Mutational analysis of a nanobody against a TonB C-terminal domain-containing protein

The target is a TonB C-terminal domain-containing protein from unclassified Deltaproteobacteria.

Target sequence: MNRKPMTAALFALLTVSLLGTAAQADDLAQAIRSSVRSHQPAIAACYKAALAEQPTLEGKLVVRFVLGAGGETTDVQLENSTLGSVALEACVANLVEDWTFEDAGAPNGTVVSYPFVFKVDMELAQE

Starting nanobody (VHH), numbered sequentially: QVQLVETGGGLVQAGGSLRLSCAASGSISSIRNMGWFRQAPGKEREFVATIFRRVILTYYADSVKGRFTISRDNGKNMVYLQMHSLKPEDTAIYYCAAIRGYLLTSPDDADYWGQGTQVTVSS

Structure prediction before any mutation:
């Protein structure tokens, strides 16, 4: 004697409202990535300067920051780093501290953790 | 204008510990980096350690790495140098320094200096 639970149909109807929140988070993440990419020339200049001191320098730097109501960066922290270069870390952190994300439309208090990856270009190594 | 005031210097035996403090006041919003330098008699002023105001990032001279720790208290605009395993070679006047620029590892980088505090390590 098998009876289907009547409550299963009601729970299926209640799940629809969650999709809008995930879509808004994806749009925000893409806006932040686009804004960071617009600063790539300055980040590349940081890397070029650090390579003059450490020619084989490579690694990953995760920078964490909080966005204010006007898109200004606050609470800039180095969350994780494999670089071993204080000069590169310092250069990137100072750039991020000066950035604003006004066009991203982020709510006040949005936390961002952004990975910067630094690799020596294999094409440059061929000379 | 920025004023830097060092405290905590003194006489200590080799192997001992001291903690230096630097209080920053004035127009400090433009300061990105603070640190410590030292000058032994007859020598040039040399880099010891540096720390950023907002970013958790520190840098040390090789001669003090593992023995000295730089830290900060942003609520009080203080920077500290905790010194352990002190050697007679650490005897110097220790200066707090600050910079508006990115990295403070040379005396020529500094925008502001304190008056210094004497550290004397006896053998």
């Amino acid at each position: 004697m098998n009876r289907k639970p009547m409550t299963a149909a009601l729970f299926a109807l209640l799940t629809v409202s969650l999709l809008g929140t995930a879509a808004q988070a994806d749009d925000l993440a893409q806006a932040i990535r686009s804004s960071v990419r617009s600063h790539q020339p300055a980040i590349a200049a940081c890397y070029k300067a650090a390579l003059a001191e450490q020619p084989t320098l490579e690694g990953k730097l995760v920078v964490r920051f909080v966005l204010g109501a006007g898109g200004e960066t606050t609470d800039v922290q180095l969350e994780n780093s494999t670089l071993g270069s204080v000069a590169l870390e310092a250069c990137v952190a100072n750039l991020v501290e000066d950035w604003t994300f006004e066009d991203a439309g982020a709510p006040n208090g949005t936390v961002v953790s952004y990975p910067f990856v630094f690799k020596v270009d294999m094409e440059l190594a061929q000379e | 204008q920025v004023q830097l005031v060092e405290t905590g210097g003194g006489l200590v035996q080799a192997g001992g510990s001291l903690r230096l403090s630097c209080a920053a006041s004035g127009s400090i919003s433009s300061i990105r980096n603070m640190g410590w330098f030292r000058q032994a008699p007859g020598k040039e002023r040399e880099f010891v350690a540096t720390i950023f105001r907002r970013v958790i990032l520190t840098y040390y001279a090789d001669s003090v790495k593992g023995r000295f720790t730089i830290s900060r208290d942003n609520g009080k605009n203080m920077v500290y140098l905790q010194m352990h395993s002190l050697k007679p070679e650490d005897t110097a006047i220790y200066y707090c320094a600050a910079i508006r620029g990115y990295l403070l590892t040379s005396p020529d980088d500094a925008d502001y200096w304190g008056q210094g505090t004497q550290v004397t390590v006896s053998s």

All structures are computer models, and all effects on binding are predicted from them rather than measured.

1. When introduced into the starting nanobody, the first parent, R32->F is predicted to impair binding. The mutation replaces a flexible, positively charged CDR1 side chain with a neutral aromatic ring. Neither sequence docks reliably, so no particular contact can be blamed. The parent is kept.

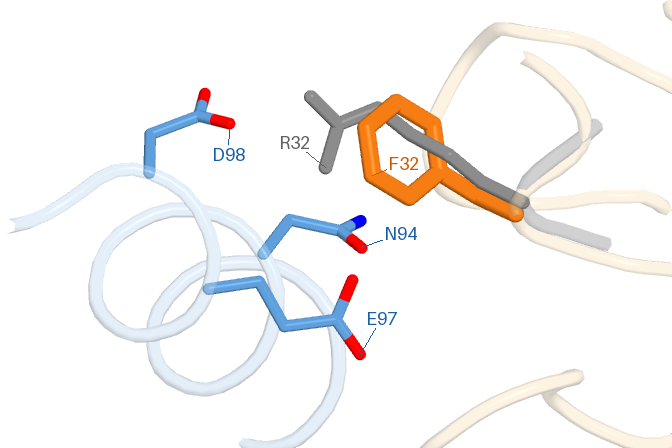
Binder mutation R32->F near target N94, E97 and D98, with the old side chain gray, the new one orange and target residues blue. Only one of the repeated predictions is pictured each time, with dashes for its possible hydrogen bonds; the text follows the consensus of the predictions, so the two can differ.

2. The L57->Q candidate has predicted binding on par with the parent's. Glutamine puts a polar amide in place of a hydrophobic CDR2 side chain, but the binding mode remains unresolved and leucine stays.

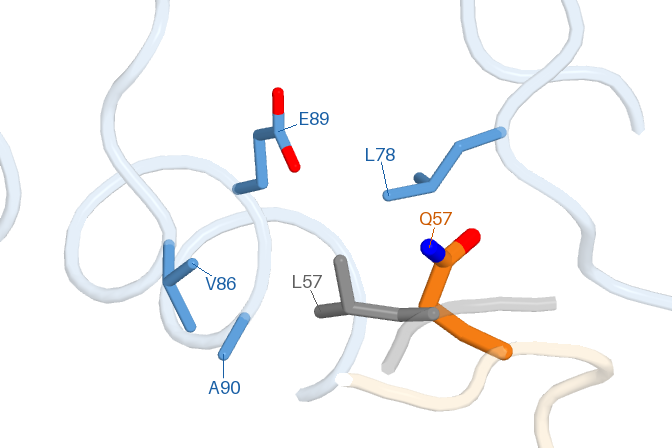
Binder mutation L57->Q with target L78, V86, E89 and A90.

3. The L57->V substitution reduces predicted affinity. Valine is hydrophobic but shorter than leucine and branched closer to the backbone. Since glutamine is tolerated, reach or shape may matter more than hydrophobicity, although the models are too uncertain to confirm this.

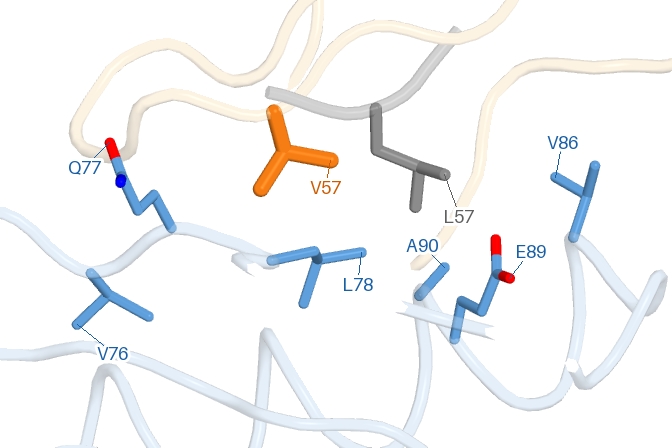
Binder mutation L57->V with target V76, Q77, L78, V86, E89 and A90.

4. For R32->K/F52->W/R54->I/Y102->L, the prediction is a probable loss in affinity. The set keeps the CDR1 charge, enlarges a ring and removes a charge in CDR2, and makes a CDR3 aromatic residue aliphatic. No dependable interface emerges, and the individual effects cannot be separated.

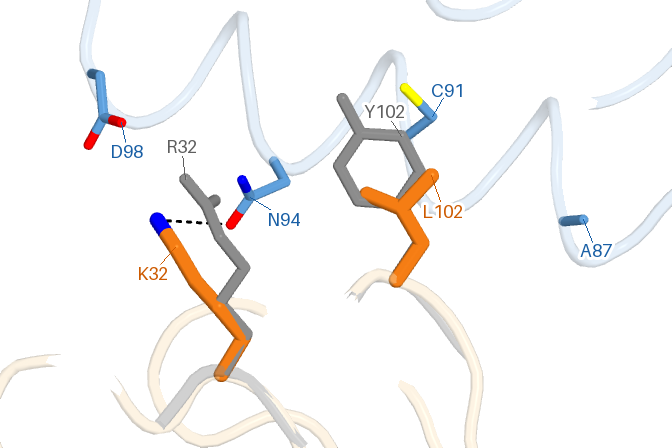
Binder mutations R32->K/Y102->L with target A87, C91, N94 and D98, the old binder overlaid on the new pose.

5. Placing Y59->R in the parent weakens modelled binding. A phenol ring in CDR2 gives way to a long cationic side chain. With docking still uncertain, contacts offer no explanation, and tyrosine is retained.

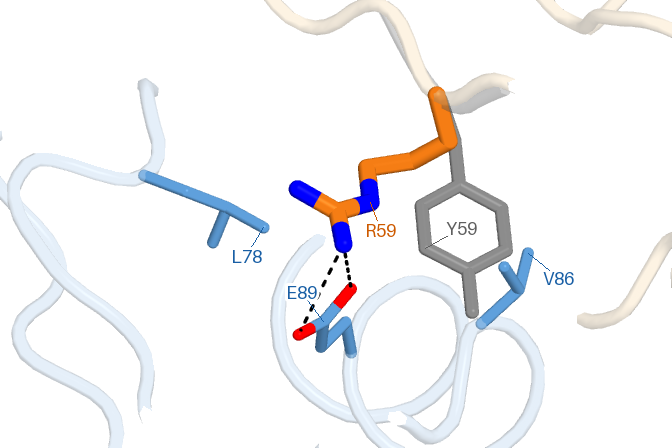
Binder mutation Y59->R with target L78, V86 and E89, the old binder overlaid on the new pose.

6. The R32->Y candidate is expected to bind more weakly than the parent. Its orientation on the target is undefined, but adding a hydrogen-bonding hydroxyl to the ring is apparently not enough to replace arginine.

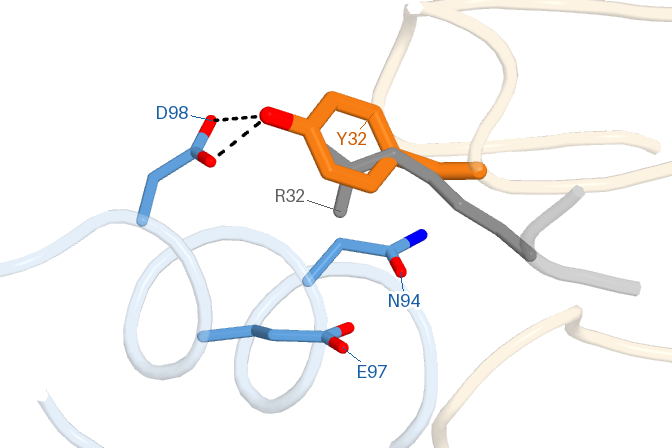
Binder mutation R32->Y with target N94, E97 and D98.

7. The R32->S substitution lowers predicted affinity, again without a reliable pose. A small polar residue thus fails alongside the aromatic ones, suggesting that the loss of arginine's charge or reach matters more than added bulk.

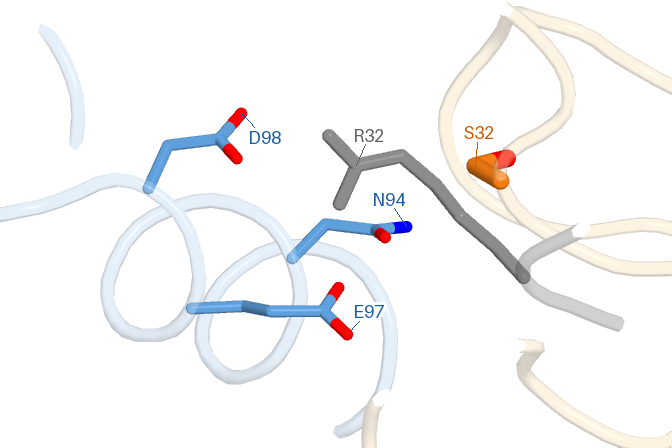
Binder mutation R32->S with target N94, E97 and D98.

8. The computed effect of N33->E/I99->S/Y102->F/L103->P is a likely drop in affinity. These mutations add an acid to CDR1 and, in CDR3, remove a hydrophobic side chain, strip the tyrosine hydroxyl and constrain the backbone with proline. The unresolved complex does not show which is responsible.

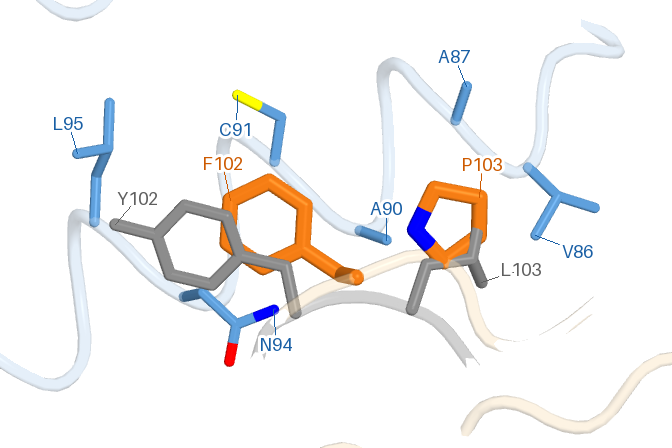
Binder mutations Y102->F/L103->P with target V86, A87, A90, C91, N94 and L95.

9. Introducing L103->M impairs predicted binding. Methionine keeps this CDR3 position nonpolar while making it longer and more flexible. No trustworthy contacts account for the difference, and leucine stays.

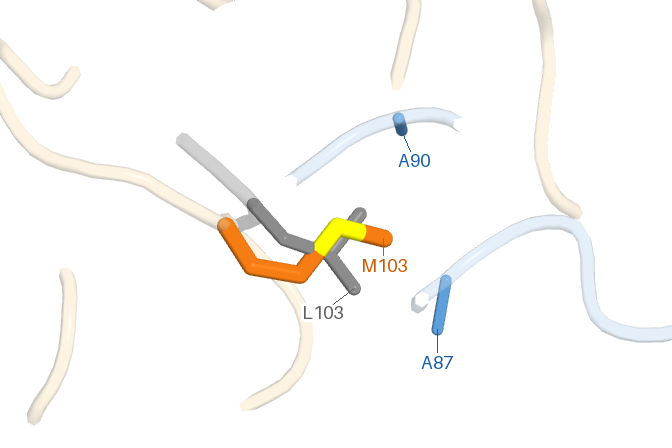
Binder mutation L103->M with target A87 and A90, the old binder overlaid on the new pose.

10. For the L57->F candidate, modelled binding is weaker than the parent's. A rigid ring therefore fares poorly here, as does the shorter valine. A preference for medium-sized, flexible side chains would fit leucine and glutamine, but no settled pose is available to check it.

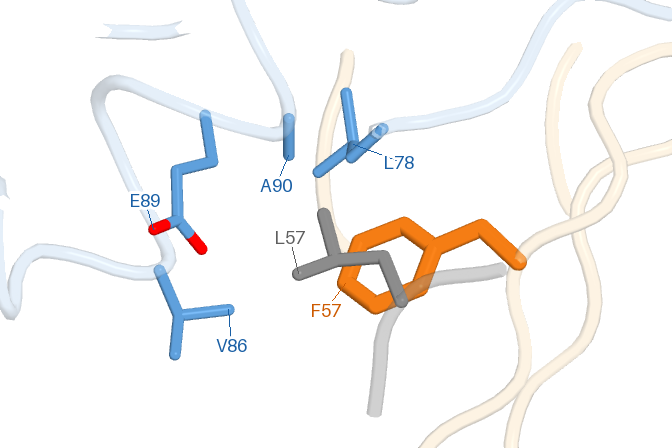
Binder mutation L57->F with target L78, V86, E89 and A90.

11. The Y102->D substitution enhances predicted affinity. The nanobody now adopts a well-defined pose, in which its CDR3 residue D102 forms a backbone hydrogen bond with N94 on a target helix. Because the bond involves backbone, it does not establish a need for negative charge; the smaller side chain may simply help the loop settle in this sequence. This candidate becomes the parent.

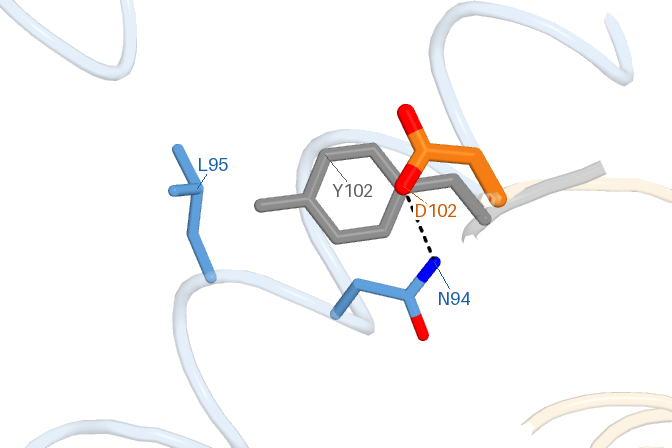
Binder mutation Y102->D with target N94 and L95.

12. For R32->W/L57->F/Y59->A/D102->Y, the models point to a large loss in affinity. In the parent, binder R32 lies against and hydrogen-bonds to target N94 and forms a salt bridge with D98. Binder L57 touches target strand residue L78, while binder Y59 rests on target V86 and hydrogen-bonds to its backbone and to E89.

The candidate no longer docks reliably. Tryptophan cannot form the salt bridge, and alanine lacks both ring and hydroxyl, so these are plausible causes. L57->F and the reversal of the aspartate mutation may also contribute, and none is isolated. The parent is kept.

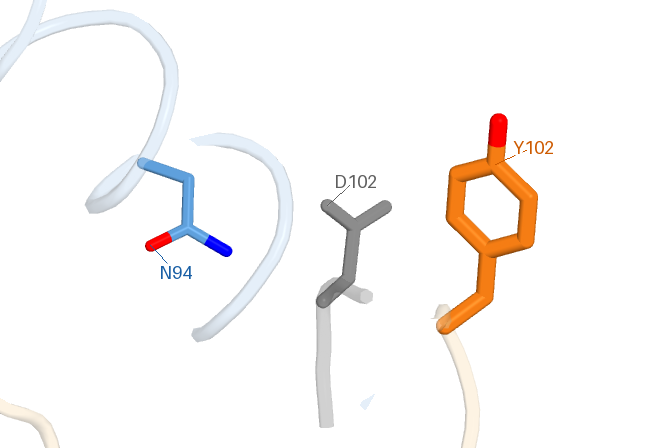
Binder mutation D102->Y with target N94, the candidate overlaid on the parent's pose.

13. When introduced together, N33->V/M34->I/F52->Q/D102->Y greatly improve predicted binding. In CDR2, F52 lies against target A90 and N94, whereas its replacement Q52 hydrogen-bonds to N94, an amide pairing with an amide. Binder position 102 trades its backbone hydrogen bond for a tyrosine ring laid across target A90, C91 and N94. Binder L57 also gains contact with target A90, and binder L103 shifts from A90 to A87.

CDR1 positions 33 and 34 make no persistent target contact before or after, so any effect is presumably indirect. The value of Y102 evidently depends on context, since aspartate outperforms it in the starting sequence. Removing the F52 ring may leave it room on the helix, but no single mutation can be credited. The whole set is carried forward.

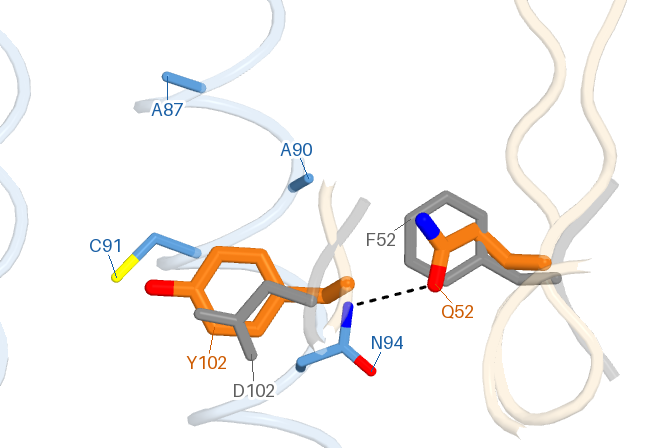
Binder mutations F52->Q/D102->Y with target A87, A90, C91 and N94.

14. The L103->K candidate has stronger predicted binding than the parent. Leucine contacts target V86 and A87. Lysine keeps the A87 contact and extends to target helix residue E53, resting against it and forming a salt bridge, while binder T105 picks up V86. The gain probably comes from adding a charge pair while preserving nonpolar contact. Methionine, unfavorable in the starting sequence, offers length without that charge. K103 enters the parent.

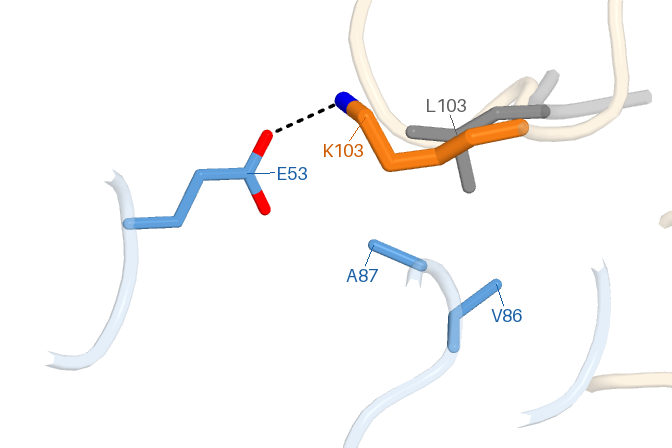
Binder mutation L103->K with target E53, V86 and A87.

15. In this parent, the R32->F substitution sharply reduces predicted affinity. Arginine hydrogen-bonds to target N94 and pairs with D98; phenylalanine can do neither, and the defined pose is lost. This agrees with the earlier replacements at binder position 32 and suggests that these polar contacts anchor the complex. R32 is retained.

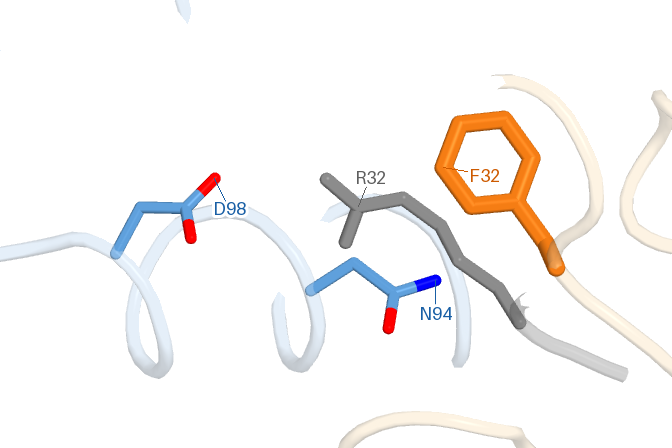
Binder mutation R32->F with target N94 and D98.

The best design overall is candidate 14, which differs from the start by N33->V/M34->I/F52->Q/L103->K. It has a confidently modelled interface and is predicted to bind far better than the starting nanobody.

Final sequence: QVQLVETGGGLVQAGGSLRLSCAASGSISSIRVIGWFRQAPGKEREFVATIQRRVILTYYADSVKGRFTISRDNGKNMVYLQMHSLKPEDTAIYYCAAIRGYKLTSPDDADYWGQGTQVTVSS

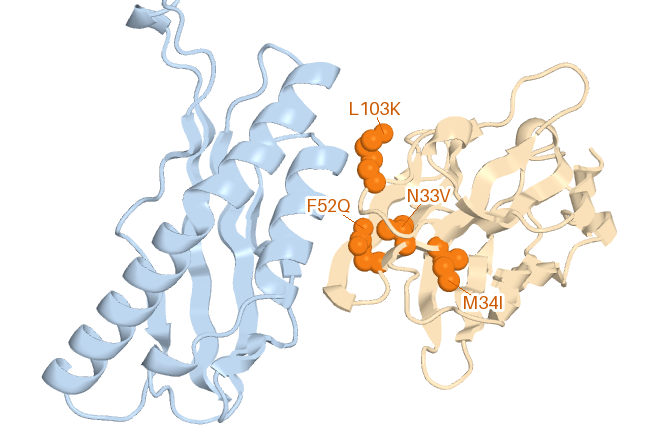
The whole final complex, with the target pale blue, the binder pale orange and side chains that differ from the start as orange spheres.

The predictions favor a binder that covers the target helix from V86 to D98, with positive side chains reaching the acids around this patch: R32 for target D98 and K103 for target E53. Target N94 suits hydrogen-bonding partners, here R32 and Q52. The small target residues A90 and C91 accept the ring of Y102, at least alongside Q52, V33 and I34. Binder Y59 supplies a ring for target V86 and a hydrogen bond to E89, and binder L57 bridges target L78 and A90 with a medium-sized side chain.

Other CDR2 residues complete the modelled interface, although none is tested alone. Binder R54 lies against target E97, and V55 against target V76, A93 and E97. Binder I56 contacts target D75 and Q77 and forms a main-chain hydrogen bond with V76.

The predictions argue most strongly against replacing binder R32 with an uncharged residue. With less structural support, they also disfavor valine or phenylalanine at binder position 57, arginine at 59 and methionine at 103.